The target is a co-chaperone DjlA N-terminal domain-containing protein from Gammaproteobacteria.

Target sequence: MWLTSLSPPQRRTLLGLAHNIVVSDGLLDPNEEAMLLSFKREMGLEPDTETDYVELDGVEHVFDTPRSRRVVLVNLIRLSYADGALEIEEECLLRELADVFEVPNAEFALLDNWVKRLLALEREAEAFL

Starting nanobody, numbered sequentially along the chain: EVQLVESGGGLVQPGGSLTLSCAASGFTASKNNLAWYRQAPGKKRELVAGIMRFGSIIYMDSVKGRFTISRDNAKNSVYLQMNSLRAEDTAVYYCATGLPFTPSTNHVWGQGTLVTVSS

This is the structural model for those sequences.
């Protein structure tokens, strides 16, 4: 969501961070793979675009605005729920990223709650589609 | 040389308290993510609490409200205050750089300090 607001270097870095999330437990879930493809499509990247593991140190210089940092966090939180529940591995990565972005715990909780509500609305909609 | 040295382990009764210390040397503790881990006999090492370089804190659910991680930048040290101790808290406690599942950086591990919670 809102990934078109990211610059080309920011899009590349986001894909790397998303890759870190999906490989954190060593298994690629089909729902995670589908969401990664949707991120690539929104960012104008080829489906076979590959990336290496991205270190979190220094990413605050790539995402240098509060808006870009929150766009990244919202989408990575969405990705981490793709297989149903937020695992400790994913939470550690997300919390470290929020720390690097200087996003307070209270604001992270607002973003996390917003994503949970979005997913609940999507599930509700599936009941009448 | 980069080192972490834990201290403060010991025998304590259920419901008791203990403070673990982790002294860093050869690097600046406040410029790193630091964490406490524990390993009970026959179990995998698990995260207990982490303090990140910009001050964010994470706890495992079973210790929330009982354990407090803190950092003293002047002493280049990290602490784990353990209150309301239970038998299941018995483990070797390790201080280390980094949270679980971080990129392949050179993690520094202490040698561990034993905590035994027993009547």
């Amino acid at each position: 969501m809102w990934l078109t607001s990211l610059s080309p270097p920011q899009r590349r870095t986001l894909l790397g961070l998303a890759h870190n999330i999906v490989v954190s437990d060593g298994l690629l879930d089909p729902n995670e793979e589908a969401m990664l493809l949707s991120f690539k499509r929104e960012m104008g990247l080829e489906p076979d675009t590959e990336t290496d593991y991205v270190e979190l140190d220094g990413v605050e210089h790539v995402f240098d605005t509060p808006r870009s940092r929150r766009v990244v966090l919202v989408n990575l939180i969405r990705l981490s729920y793709a297989d149903g529940a937020l695992e400790i591995e994913e939470e550690c990565l997300l919390r470290e990223l929020a720390d690097v972005f200087e996003v307070p715990n209270a604001e992270f909780a607002l973003l996390d709650n917003w994503v949970k509500r979005l997913l609940a609305l999507e599930r509700e909609a599936e009941a009448f589609l | 040389e980069v080192q972490l040295v834990e201290s403060g382990g010991g025998l304590v009764q259920p419901g008791g308290s203990l403070t673990l210390s982790c002294a860093a040397s050869g690097f600046t503790a406040s410029k790193n993510n630091l964490a406490w881990y524990r390993q009970a006999p026959g179990k995998k090492r698990e995260l207990v609490a982490g303090i990140m370089r910009f001050g964010s804190i994470i706890y495992m659910d079973s210790v929330k409200g009982r354990f407090t991680i803190s950092r003293d930048n002047a002493k280049n040290s990290v602490y784990l205050q353990m209150n309301s101790l239970r038998a299941e808290d018995t483990a070797v406690y390790y201080c280390a750089t980094g949270l679980p599942f971080t990129p392949s950086t050179n993690h520094v591990w202490g040698q561990g300090t034993l905590v035994t919670v027993s009547s």

All structures and binding outcomes described here are computed predictions, not measurements.

## Candidate 1: I58A

As a variant of the starting design, the first baseline, I58A is predicted to be a much stronger binder. In CDR2, I58 lies against the target's helical residues E91 and C92, whereas alanine keeps only E91. The binder shifts: its L47 reaches target E89, its M52 exchanges target D99 for C92, and its R53 gains a salt bridge to target E96, although its N33 and F54 lose hydrogen bonds. The smaller side chain probably lets the binder settle better against the helix. I58A is carried forward.

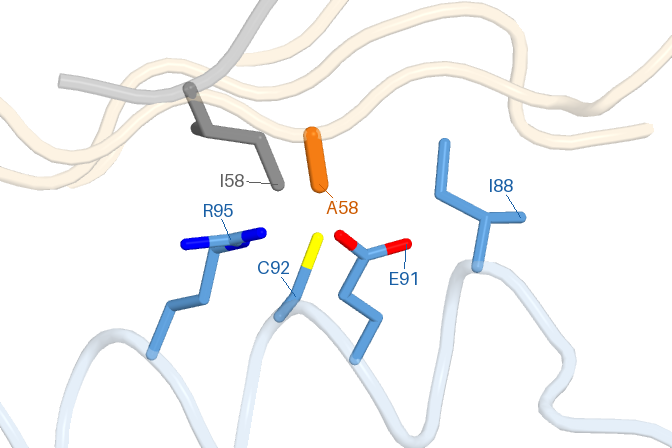
I58A beside target I88, E91, C92 and R95, with the old side chain in gray, the new one in orange and target residues in blue. In every panel, a dashed line is a polar contact in that particular model; the text follows the consensus of the predictions, so the two can differ.

## Candidate 2: M52W, R53H, T102K

With M52W, R53H and T102K in place, the binder is predicted to fall far short of the baseline. Beforehand, M52 in CDR2 rests on target C92 and E96, its neighbor R53 pairs with target D57 and E96, and T102 in CDR3 grazes target Y53. The variant cannot be placed reliably. Added bulk and lost salt bridges in CDR2 are plausible causes, but the edits cannot be separated.

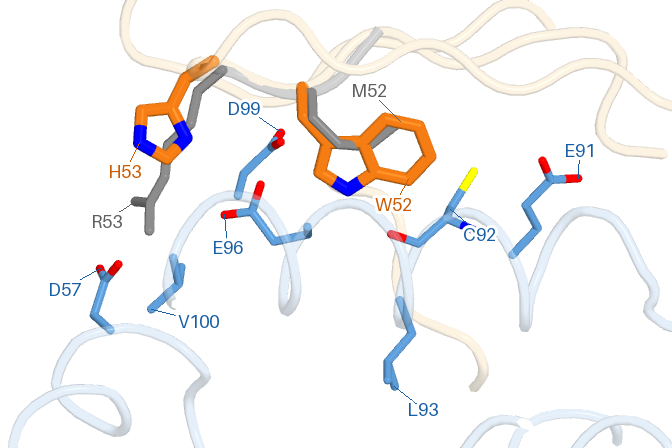
M52W and R53H laid onto the earlier pose, near target D57, C92, E96 and D99.

## Candidate 3: N33R, R53N, A58D

In simulations of the complex, the N33R, R53N and A58D variant is predicted to bind much less favorably than the baseline. N33 in CDR1 originally brushes target E96, binder R53 bridges to target D57 and E96, and binder A58 sits against target E91. No dependable binding mode emerges after the edits. Aspartate may be repelled by E91, and an arginine in CDR1 apparently cannot offset the other changes.

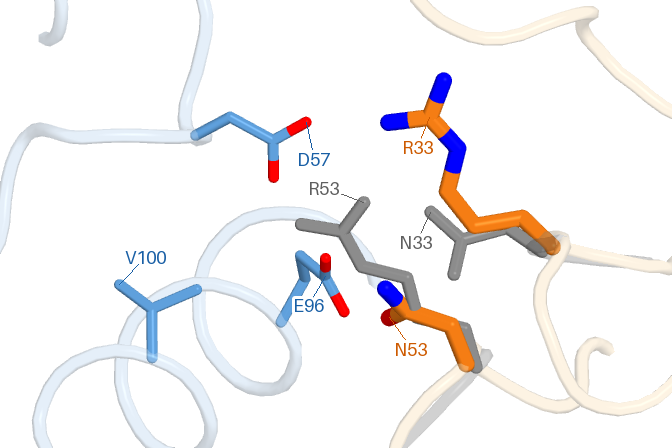
R53N and N33R superimposed on the earlier pose, with target D57, E96 and V100.

## Candidate 4: R53K, A58N, Y59R

Relative to the baseline, R53K, A58N and Y59R together sharply lower predicted affinity. These CDR2 edits alter the partner of target D57 and E96, enlarge the residue facing target E91, and replace a tyrosine that skims target I88 and E91. The resulting complex is too uncertain to assign contacts. Keeping a positive charge at binder position 53 is insufficient in this combination.

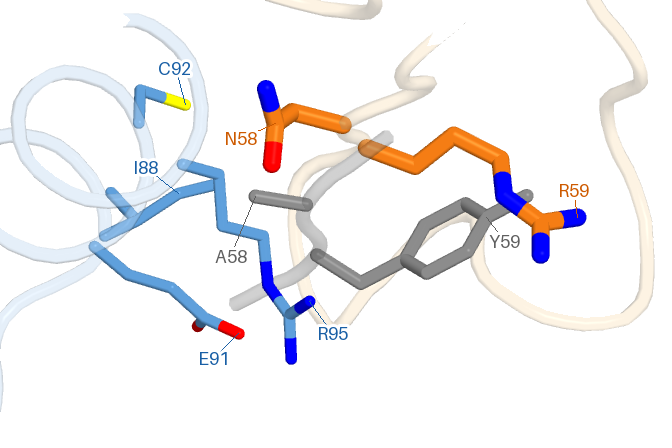
A58N and Y59R beside target I88, E91, C92 and R95.

## Candidate 5: R53S

According to the prediction, R53S makes the binder far worse at holding the target. Serine has neither the reach nor the charge to reproduce arginine's salt bridges with target D57 and E96, and the variant finds no well-defined orientation. This single edit shows that the baseline depends on R53, probably because it complements that acidic patch.

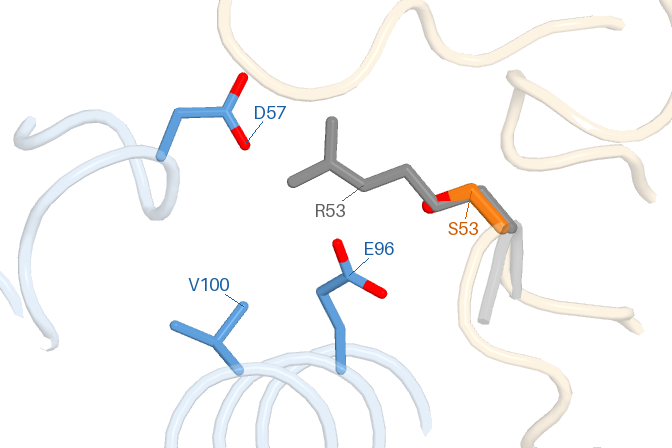
R53S overlaid on the earlier pose, with target D57, E96 and V100.

## Candidate 6: N33K

As a variant of the baseline, N33K is expected to be a weaker binder. The CDR1 asparagine makes only glancing contact with target E96, while lysine lies against it and forms a salt bridge. These contacts do not explain the decline. One possibility is that the new ion pair fails to repay the cost of stripping water from the lysine.

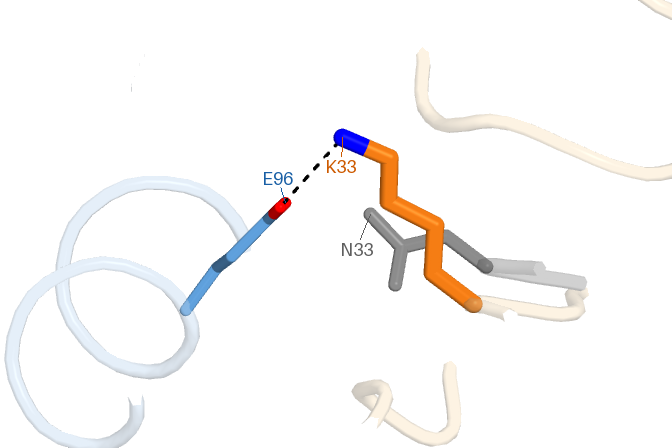
N33K next to target E96.

## Candidate 7: R53L, F54Y, P100Y

With R53L, F54Y and P100Y in place, the modelled binder underperforms the baseline. Binder L53 gives up the salt bridges to target D57 and E96, while Y54 stays on target D99. In CDR3, Y100 trades proline's contact with target E89 for packing against C92 and L93 and a hydrogen bond to E96, and neighboring F101 loses target L93. Losing the arginine may outweigh the new contacts, although no edit is isolated.

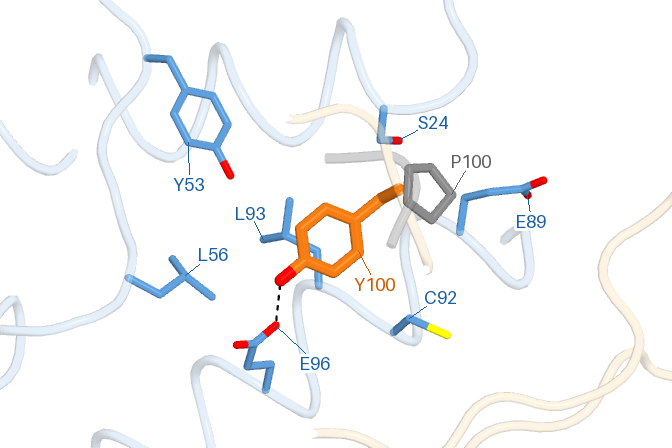
P100Y among target residues including E89, C92, L93 and E96.

## Candidate 8: F54W

In the simulated complex, the F54W variant is predicted to bind less favorably than the baseline. Either ring at this CDR2 position rests on target D99. Elsewhere, binder N33 gains a hydrogen bond to target E96 and binder F101 meets target Y53. The larger ring finds no new partner, and the contacts leave the decline unexplained.

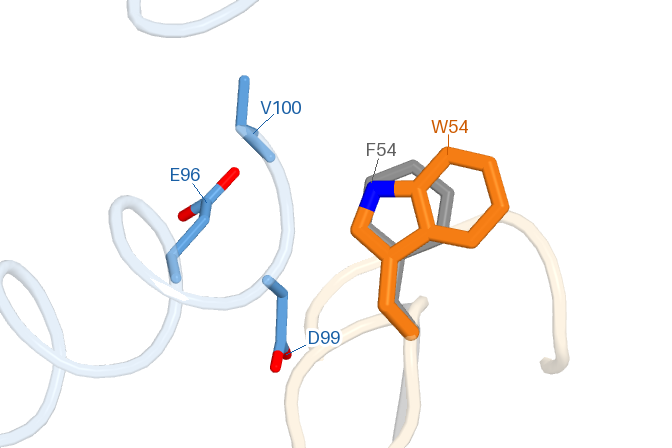
F54W beside target E96, D99 and V100.

## Candidate 9: F101M

F101M keeps predicted affinity at about the baseline level. Phenylalanine in CDR3 contacts target L56, L93 and E96, whereas methionine lies against target S24 and E89. The flexible side chain seems to exchange one set of contacts for another of similar worth. The edit is not retained, so the baseline still carries only I58A.

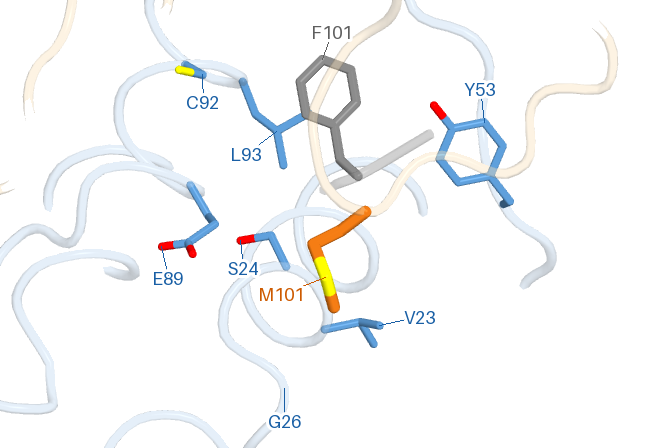
F101M with nearby target residues, including S24, E89 and L93.

## Candidate 10: I57T, G98L, F101W

According to the prediction, I57T, G98L and F101W make the binder better at holding the target. In CDR3, W101 keeps phenylalanine's contacts with target L56, L93 and E96, adds L17, N20 and L97, and hydrogen-bonds to the L93 backbone. Binder L98 reaches target C92, where glycine has no lasting contact, while position 57 in CDR2 remains marginal near target R95. Among the losses is the salt bridge from binder R53 to target D57.

Tryptophan plausibly suits this largely hydrophobic site by combining a broad ring with a hydrogen-bond donor, but its share of the gain is unknown. All three edits enter the baseline.

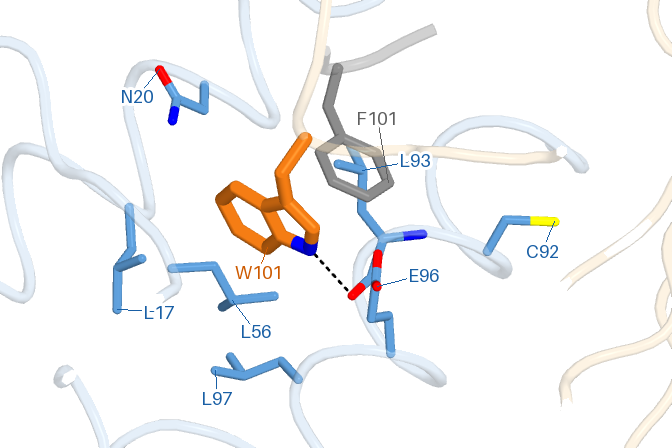
F101W among target L17, N20, L56, L93, E96 and L97.

## Candidate 11: F54D

As a variant of the new baseline, F54D is predicted to be about as effective a binder. Phenylalanine's packing against target D99 gives way to a faint contact with target N105. Binder R53 gains a salt bridge to target D99, which may offset the contacts lost between binder N33 and target E96 and between binder S56 and target R95. The ring appears dispensable here, but the edit is not kept.

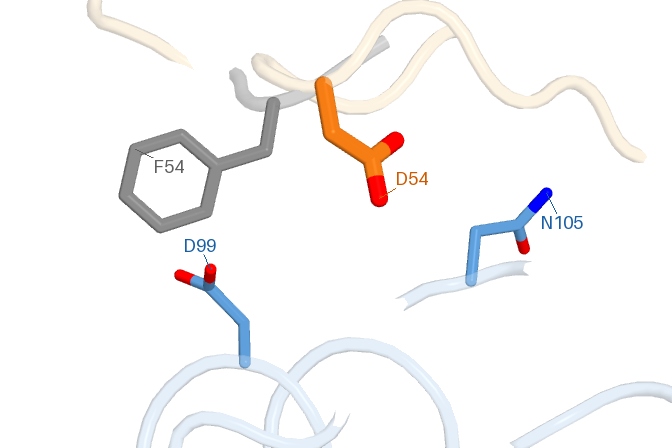
F54D near target D99 and N105.

## Candidate 12: A58I

With A58I in place, the binder is predicted to underperform the baseline by a wide margin. Alanine fits against target I88 and E91, and restoring isoleucine leaves the binder without a reliable placement. Together with candidate 1, this suggests that a bulky, branched side chain obstructs the approach of CDR2 to the helix.

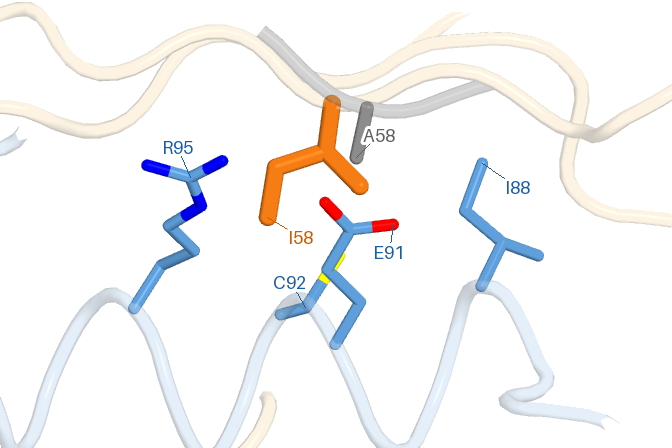
A58I facing target I88, E91, C92 and R95.

## Candidate 13: R53Y

In complex with the target, the R53Y variant is expected to bind less favorably than the baseline. Binder R53 has no persistent partner in this baseline, whereas the tyrosine hydrogen-bonds to target D99. Binder F54 also gains target E96, and binder S56 loses target R95. The contacts give no clear explanation, but arginine may contribute a general attraction to this acidic surface even without a fixed salt bridge.

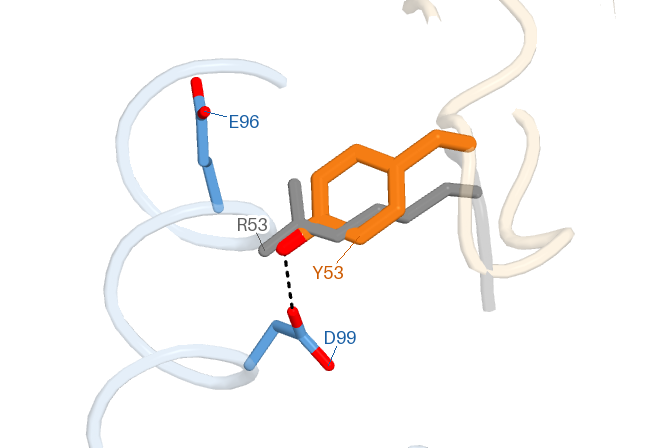
R53Y beside target E96 and D99.

## Candidate 14: P100L

Relative to the baseline, P100L greatly raises predicted affinity. Proline and leucine at this CDR3 position contact the same target residues, C92, L93 and E96. New contacts arise elsewhere: binder M52 regains target C92, binder S56 hydrogen-bonds to target N105, and binder T102 forms a backbone hydrogen bond with target Y53. Leucine may cover the helix more fully, and removing proline's ring may let the loop adjust. P100L is carried forward.

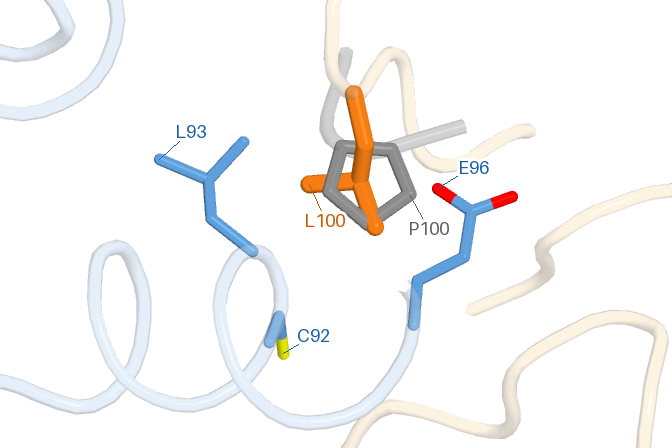
P100L against target C92, L93 and E96.

## Candidate 15: N33R, G50F, G55R

According to the prediction, N33R, G50F and G55R make the binder much worse at holding the target. In the baseline, binder N33 hydrogen-bonds to target E96, while G50 and G55 in CDR2 lie just within reach of target C92 and D99, respectively. The variant yields no trustworthy arrangement. Large side chains may crowd the interface or distort a loop that relies on glycine, though no single edit can be blamed.

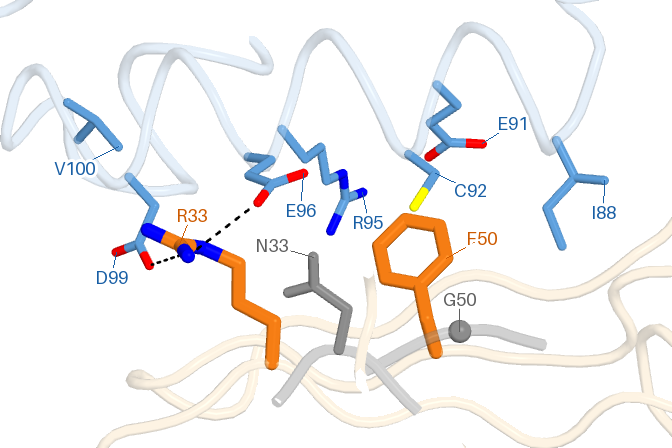
G50F and N33R near target residues including I88, C92, R95 and E96.

## Candidate 16: A29V, M52F, F54L

The variant combining A29V, M52F and F54L is predicted to be a far weaker binder than the baseline. Position 29 in CDR1 has no stable target contact before or after. In CDR2, F52 keeps methionine's contacts with target C92, R95 and E96, while L54 retains target D99 but loses V100. Polar links from binder N33 and R53 to target E96 disappear, as does a hydrogen bond from binder S56 to target D99. The edits may jointly disturb this network, and none is retained.

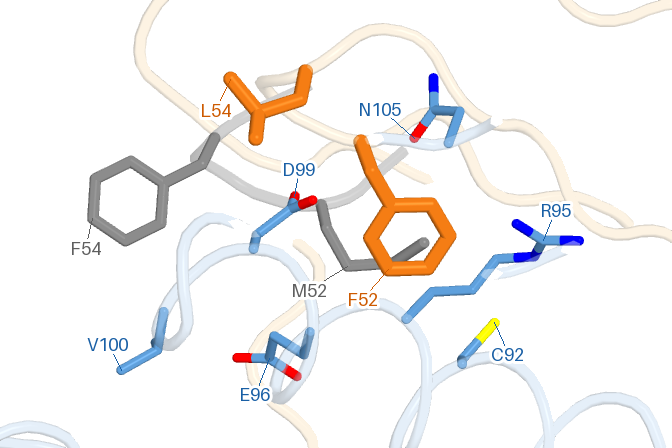
M52F and F54L beside target C92, R95, E96, D99 and V100.

## What the predictions favor

The best design overall is candidate 14, which carries I57T, I58A, G98L, P100L and F101W. Its interface is modelled with confidence, and it is predicted to bind far better than the starting nanobody.

Final sequence: EVQLVESGGGLVQPGGSLTLSCAASGFTASKNNLAWYRQAPGKKRELVAGIMRFGSTAYMDSVKGRFTISRDNAKNSVYLQMNSLRAEDTAVYYCATLLLWTPSTNHVWGQGTLVTVSS

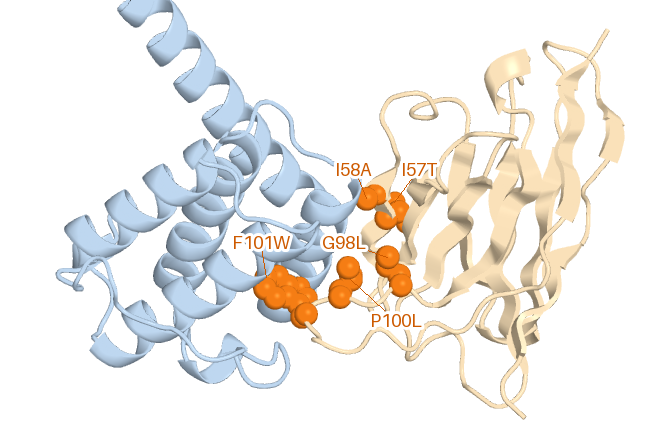
The whole final complex, with the target in pale blue, the binder in pale orange and the side chains that differ from the start as orange spheres.

In CDR3, the predictions favor substantial hydrophobic side chains. Leucine at 100, against target C92, L93 and E96, has the clearest support. Leucine at 98 covers target C92, and tryptophan at 101 reaches target L17, I21, L56, L93 and L97, though these two are supported only as part of a combined edit.

In CDR2, they favor a small residue, alanine, at 58 opposite target E91, and arginine at 53 near target D57 and E96. Binder M52 lies along the same helix, and the short polar side chains of binder N33 and S56 hydrogen-bond to target E96 and D99, respectively. Framework residues L47 and M60 cover target I88, and binder K64 pairs with target E91. Binder position 54 accepts aspartate about as well as phenylalanine.

The predictions argue against isoleucine at binder position 58, replacing R53, lysine at 33 and tryptophan at 54. Aromatic residues at 50 or 52 also warrant caution, although they appear only in combinations. Overall, the modelled target favors a binder with a hydrophobic CDR3, little bulk opposite its E91, and an arginine facing its acidic patch.